Antibody recognition of the bacilliredoxin BrxC

The starting design was an antibody Fv set against the first helix and neighboring loops of BrxC, a monothiol bacilliredoxin from Bacillus subtilis. Every structure and binding outcome described here was computed, not measured.

Target: MAKQLIQSEEEFKRIAEQEGVFVFLKHSTTCPISQAAFHEFDAFANQHEDVPAYYLQVQEARPLSNFIAETYGVKHESPQIFIIQNGEVKWHTSHSQITEAAIEQHLS

Starting design: VH: QVQLVQSGAEVKKPGASVKVSCKASGYTFTAGRINWVRQAPGQGLEWMGDIGARFGVAQYDKKFQGRVTMTRDTSISTAYMELSRLRSDDTAVYYCARGIFGPGGVKIDQVWGQGTTVTVSS VL: DIQMTQSPSFLSASVGDRVTITCRASQGIRGNLAWYQQKPEKAPKRLIYARSNLQSGVPSRFSGSGSGTEFTLTISSLQPEDFATYYCQQYFRGIYTFGQGTKLEIK

A model of the two together, with the target as the first chain:
């Protein structure tokens, strides 16, 4: 499976310090905008299997969602996607701006 | 520009401990991980473990679990590896390195420290 | 833990030869594989990451391929500076292990 669900701060800490690039999505399962973003993210993950792709479900992991906002100093939004490179935010966006093409554009 | 500079050679007796330092410069220290790799004379590379600089979360190869401790001090951009209860077969060159792994790390330059020779003899 | 087995352990070859070194993982690692070159009394140098991507400054005669559990490093036309020991390394899900190495010598 190309994308991976994470649920805890401990899981996030292990992935957050990996070198290289990974992508990370905050997903709200009850929001149509987030469902659309999730489909775009899934398409990206399947197309780019060499790029680690992670997500959380905001309603199920509120403490983790808050921890991520604190860690990066980026205001929480849902849906929200990050490209993390070498432990730092390379790019982030939210809502309808989350598309497979936008993720691909900012990877390079 | 990116450099990892290690502490000097050590001579130890069996049963002692050694702590090797690795000072980083030329990049944001909290942005990555420091790996520790050793090489005994005439032998292959042996990954010992690594530590994430931001959160200080370490992981160790099973061979060293219980004898190795990896730490860091972000205020001086320095990582440490301490190996306890030394044996003669711990005689090796110990390296620190960044960028030795990287899913998606296409633009990371790999950097190794110069190595620290640890000799364990009675 | 994931074990990495290289073959051959020792290889003798001439300048201009095509050389292939194989690395086998004890379980699937997807594309989380790197290849390293080490010359005597020097720190290792990464040549290839993510199975097939050349590190910046690495000559194009080096290539990597494979998937799952079987991976190869190929040197298409061996040069004098390529005589060294080569290691594979897996980094699947943040745990790393090296293969035992392949020593490539002039014959």
């Amino acid at each position: 499976m190309a994308k991976q669900l994470i649920q805890s701060e401990e899981e996030f800490k292990r992935i957050a310090e990996q070198e290289g690039v990974f992508v990370f999505l905050k997903h709200s399962t009850t929001c149509p905008i987030s469902q659309a973003a999730f489909h775009e993210f899934d398409a990206f993950a399947n197309q780019h299997e060499d790029v680690p792709a992670y997500y959380l479900q905001v309603q199920e992991a509120r403490p983790l969602s808050n921890f991520i906002a604190e860690t990066y100093g980026v205001k929480h939004e849902s849906p929200q996607i990050f490209i993390i490179q070498n432990g730092e935010v390379k790019w982030h966006t939210s809502h309808s701006q989350i598309t497979e093409a936008a993720i691909e554009q900012h990877l390079s | 520009q990116v450099q990892l500079v290690q502490s000097g050679a050590e001579v130890k007796k069996p049963g002692a401990s050694v702590k090797v330092s690795c000072k980083a410069s030329g990049y944001t220290f909290t942005a990555g991980r420091i790996n520790w790799v050793r090489q005994a004379p005439g032998q292959g590379l042996e990954w010992m473990g690594d530590i994430g600089a931001r959160f200080g979360v370490a992981q160790y190869d099973k061979k060293f679990q219980g004898r190795v401790t990896m730490t860091r001090d972000t205020s001086i951009s320095t990582a440490y590896m301490e190996l306890s209860r030394l044996r003669s077969d711990d005689t090796a060159v110990y390296y620190c390195a960044r960028g030795i792994f990287g899913p998606g790390g296409v633009k990371i330059d790999q950097v190794w420290g110069q190595g620290t020779t640890v000799t364990v003899s009675s | 833990d994931i074990q990495m087995t290289q073959s051959p352990s020792f290889l003798s070859a001439s300048v201009g030869d095509r050389v292939t070194i194989t690395c086998r993982a004890s379980q699937g690692i997807r594309g989380n594989l790197a290849w390293y070159q080490q010359k005597p009394e020097k720190a290792p140098k990464r040549l290839i990451y993510a199975r097939s991507n050349l590190q910046s400054g690495v000559p194009s005669r080096f290539s990597g391929s494979g998937s799952g559990t079987e991976f190869t490093l190929t040197i298409s036309s061996l040069q004098p500076e390529d005589f060294a020991t080569y290691y594979c390394q897996q980094y699947f899900r943040g745990i790393y292990t090296f293969g035992q190495g392949t020593k490539l010598e002039i014959k």

Binder residues are marked HC (heavy chain) or LC (light chain) and numbered sequentially along each chain; unmarked residues are the target's. The starting interface centered on Glu17, which formed a salt bridge with HC Arg33 and hydrogen bonds with the backbone of HC Arg54 and HC Phe55. The third HC binding loop lay against Glu19 and Pro52, while LC Arg30 reached Met1. Each trial modified the best design so far, called the parent.

The first trial made HC R33L and R54L, replacing both arginines that touched Glu17. Set against the parent, the variant was a far weaker predicted binder. It could not be placed reliably, perhaps because two leucines suited this charged site poorly.

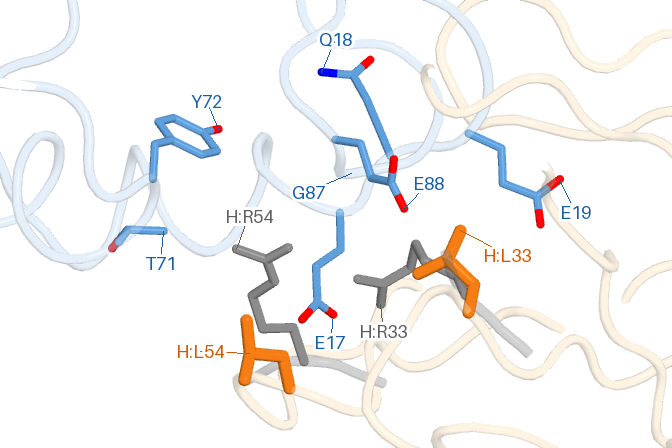
HC R33L and R54L near Glu17 and Glu19, with old side chains gray, new ones orange and target residues blue. The close-ups each come from a single predicted structure, whose polar contacts are dashed; the text follows the consensus of the predictions, so the two can differ.

The second trial combined HC G52R, F55N and F101R with LC R93T. HC Phe55 had rested on Lys13, Glu17 and Phe67, and HC Phe101 on Glu19; the other two only grazed the target. The variant was predicted to bind far less strongly, with no dependable pose. Lost aromatic packing or crowding at the former glycine could have been responsible.

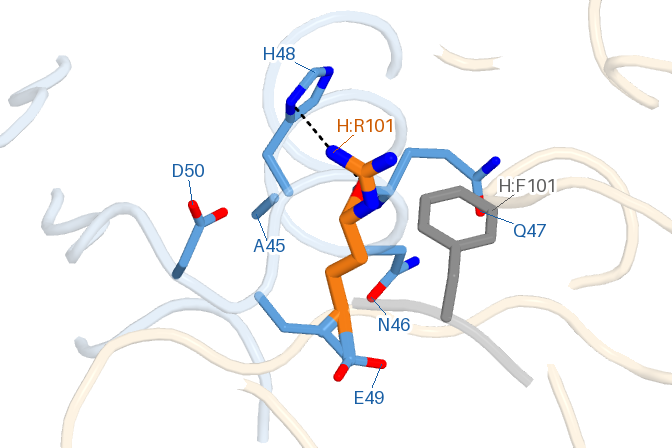
HC F101R near target Glu49 and Asp50, with the parent overlaid on the new pose.

The third trial paired HC F55E, at that same packing site, with HC G99H, where the backbone had bonded to Glu19. These substitutions left a much weaker predicted binder of uncertain placement. A carboxylate beside Glu17 was plausibly repelled, and histidine may not have fitted.

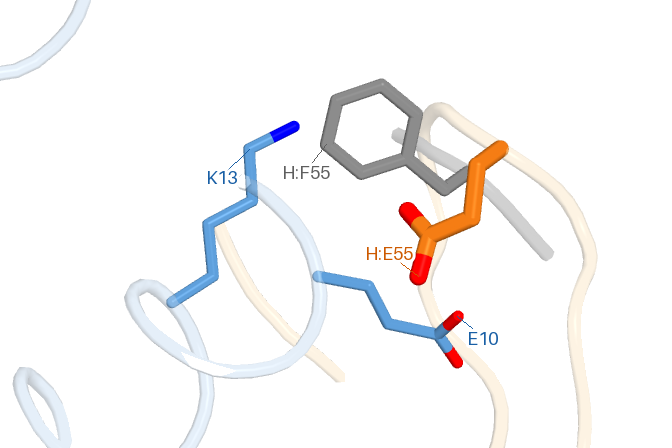
HC F55E near Glu10 and Lys13, with the parent overlaid on the new pose.

The fourth trial introduced HC R54K, V106Q and I108V with LC G94L. HC Arg54 had touched Glu17, and HC Ile108 both Glu19 and Gly20; the others had no lasting contact. The set favored predicted binding and was carried forward. The pose shifted, LC Leu94 settled on Ile15, and LC Arg51 gained a salt bridge with Glu49, while HC Lys54 still held Glu17 and HC Val108 kept Glu19. The new hydrophobic contact may have helped, although no substitution was tested alone.

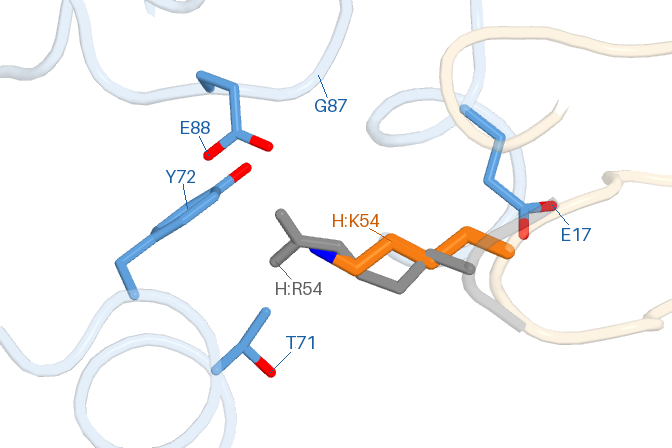
HC R54K near Glu17, Tyr72 and Glu88.

The fifth trial made HC R33F and LC R30N. The HC arginine had lain against Arg14 and paired with Glu17; the LC arginine had touched Met1. The modelled interface bound better, and this variant became the parent. HC Phe33 covered Arg14 and Glu17, and LC Asn30 bonded to the Met1 backbone. HC Gly32 gained backbone hydrogen bonds to Glu17, and HC Asp50 a salt bridge with Arg14. Removing a positive charge beside Arg14 may have repaid the lost ion pair.

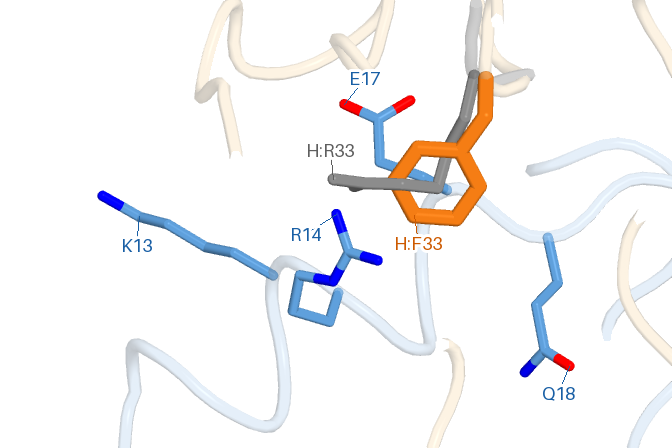
HC R33F near Arg14, Glu17 and Gln18.

The sixth trial, HC F33Y and F101Y, added hydroxyls to the ring on Arg14 and Glu17 and to the ring now on Gln18. The predicted grip loosened. The tyrosines bonded to the backbones of Arg14 and Glu19, but the Glu49 salt bridge and backbone hydrogen bonds from HC Gly32 and LC Leu94 were lost. The new bonds apparently did not repay this disruption.

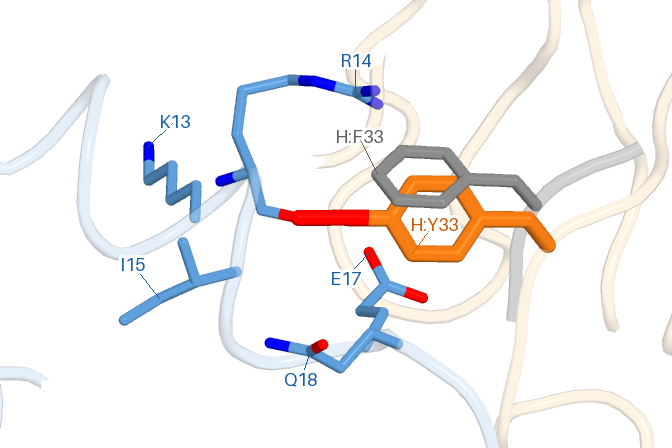
HC F33Y near Arg14, Glu17 and Gln18.

The seventh trial combined HC A31Y, G52N, V57W and K107N. The first two positions had brushed Glu17 and the third Lys13, while the fourth had no steady partner. Compared with the parent, this was a far weaker predicted binder, and no reliable pose emerged. Enlarging three small residues near the helix may have crowded it.

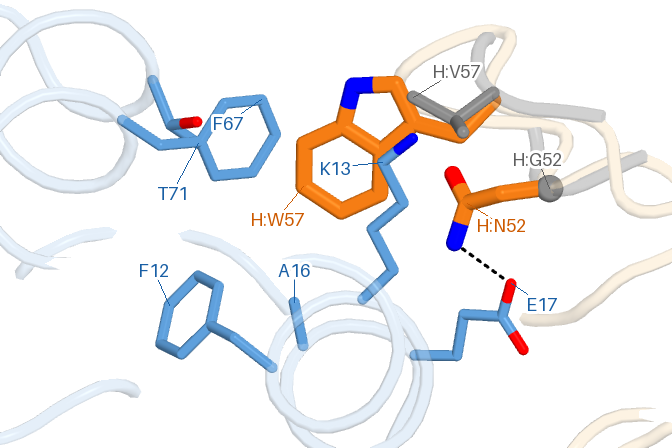
HC V57W and G52N near Lys13, Glu17 and Phe67, with the parent overlaid on the new pose.

The eighth trial made HC A53T, where the backbone bonded to Glu17, and HC Q110M, which lay out of steady contact. The variant was predicted to bind about as strongly as the parent, which was retained. HC Thr53 kept the bond, as expected of a main-chain interaction, and gains and losses elsewhere seemingly cancelled.

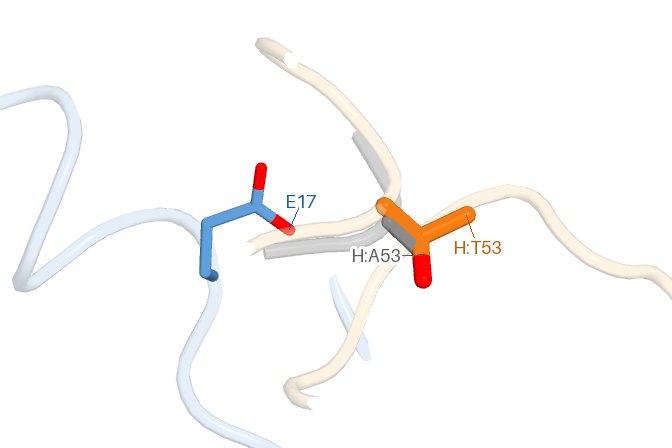
HC A53T beside Glu17.

The ninth trial, HC Q59Y and F101N, replaced residues resting on Arg14 and Gln18, respectively. It left a weaker predicted binder. In a shifted pose, HC Tyr59 kept Arg14 and bonded to Glu10, but HC Asn101 only skimmed Arg14, and LC Leu94 lost Ile15 and Gln18. The lost packing probably outweighed the new hydrogen bond.

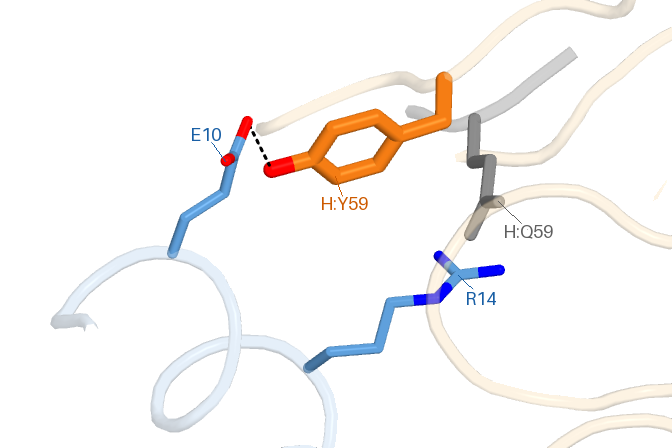
HC Q59Y near Glu10 and Arg14.

The tenth trial joined HC A31R and P103L to LC Q55E and R93S. HC Pro103 had lain against target Asp50 and Pro52; the others made marginal contact at most. The set strongly disfavored predicted binding. HC Arg31 engaged Asn86 and formed a salt bridge with Glu88, but the pose moved, HC Leu103 disengaged, and the Glu49 salt bridge disappeared. Losing proline's rigidity and packing may have contributed.

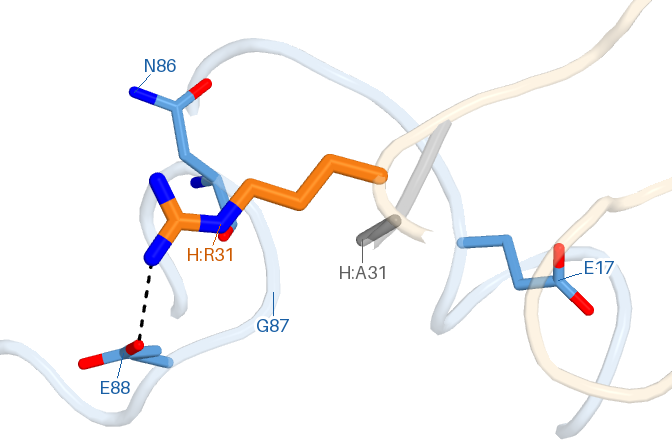
HC A31R near Asn86, Gly87 and Glu88.

The eleventh trial made HC A31I, K54F and F101P with LC Q55D. HC Ala31 had grazed the target, the HC Lys54 backbone had bonded to Glu17, HC Phe101 had touched Gln18, and LC Gln55 had no stable partner. The modelled interface bound about the same, so the parent stayed. Despite a shifted pose, HC Phe54 preserved the backbone bond; HC Ile31 met Asn86, and HC Pro101 lost contact. The ring at HC position 101 thus seemed dispensable in this combination.

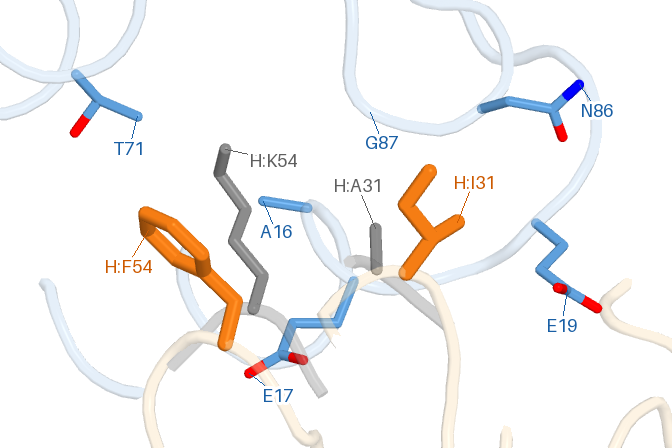
HC A31I and K54F near Glu17, Thr71 and Asn86.

The twelfth trial made HC K54R and LC N30D, at positions that hydrogen-bonded to Glu17 and Met1, respectively. The predicted grip tightened, and both were carried forward. HC Arg54 kept Glu17 and added a bond to the Gly87 backbone. LC Asp30 bonded to the Ala2 backbone and, with LC Asn32, lay against Met1. Arginine's reach and a carboxylate near the target's amino terminus could each have helped.

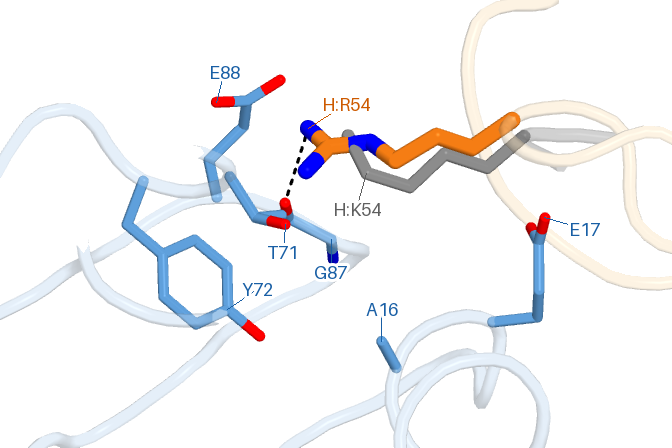
HC K54R near Glu17, Gly87 and Glu88.

The thirteenth trial combined HC G32K and D50Q with LC N53R and Y96Q. HC Gly32 had bonded to Glu17 and HC Asp50 had paired with Arg14, while both LC residues were peripheral. Against the parent, the variant was a far weaker predicted binder, without a trustworthy pose. Bulk beside Glu17 and removal of Arg14's charged partner were plausible causes.

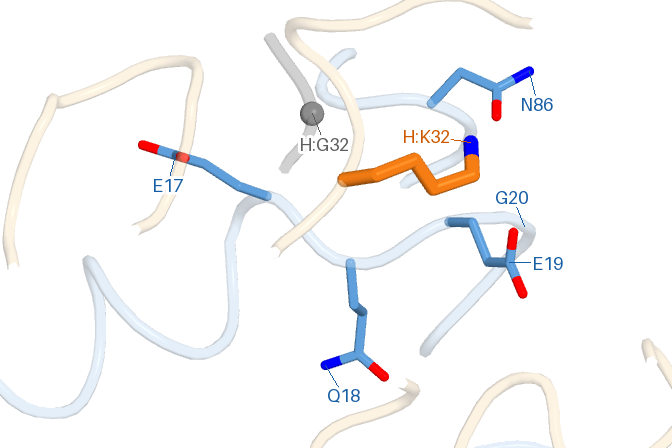
HC G32K near Glu17, Glu19 and Asn86.

The fourteenth trial made HC P103G and LC D30N. The proline had touched Gln18 and Pro52, and the aspartate Met1 and Ala2. The variant was predicted to bind less strongly. HC Gly103 merely brushed the target, LC Asn30 bonded to the Met1 backbone, and LC Asn32 lost Met1. Reduced packing at either site, or a more flexible loop, could explain the decline.

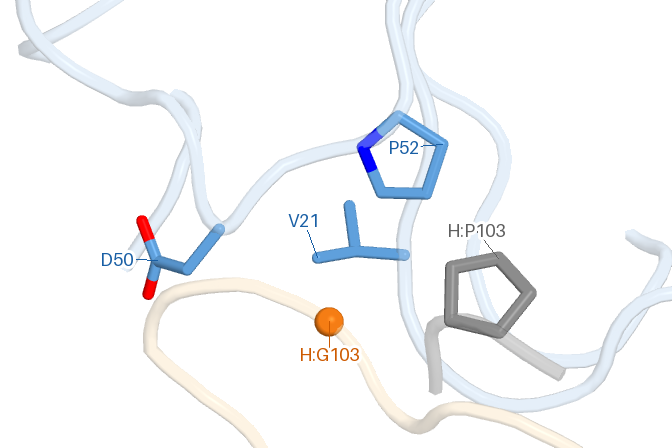
HC P103G near target Val21, Asp50 and Pro52, with the parent overlaid on the new pose.

The best design came from the twelfth trial. It differed from the start by HC R33F, V106Q and I108V and LC R30D and G94L, had a confidently modelled interface, and was predicted to bind far better.

Final design: VH: QVQLVQSGAEVKKPGASVKVSCKASGYTFTAGFINWVRQAPGQGLEWMGDIGARFGVAQYDKKFQGRVTMTRDTSISTAYMELSRLRSDDTAVYYCARGIFGPGGQKVDQVWGQGTTVTVSS VL: DIQMTQSPSFLSASVGDRVTITCRASQGIDGNLAWYQQKPEKAPKRLIYARSNLQSGVPSRFSGSGSGTEFTLTISSLQPEDFATYYCQQYFRLIYTFGQGTKLEIK

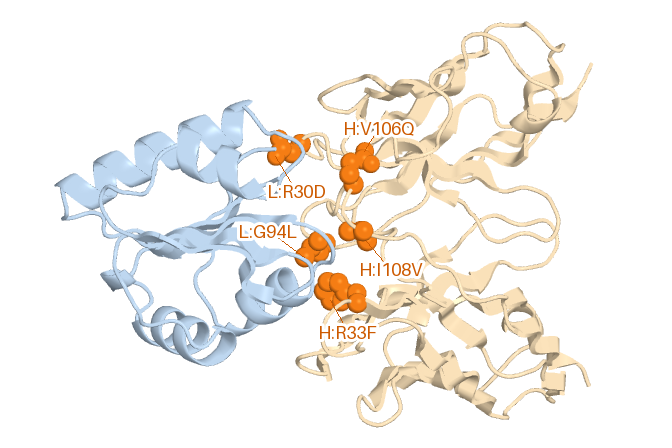
The final complex, with the target pale blue, the binder pale orange and side chains differing from the start as orange spheres.

The predictions favored a binder that held Glu17 through the backbone of HC positions 32 and 53 to 55, with phenylalanines at HC 33 and 55 against the helix. They favored an acid at HC 50 facing Arg14, leucine at LC 94 on Ile15, and proline at HC 103 on Pro52. At the rim, they favored arginines at HC 54 and LC 51, reaching Gly87 and Glu49, and aspartate at LC 30 near the amino terminus. They disfavored variants that enlarged the glycines at HC 32, 52 or 99, made HC 55 polar, or replaced HC Pro103, although each such change came with others. New polar contacts did not improve predicted binding when they cost the existing hold of HC Gly32 and LC Leu94 on the helix.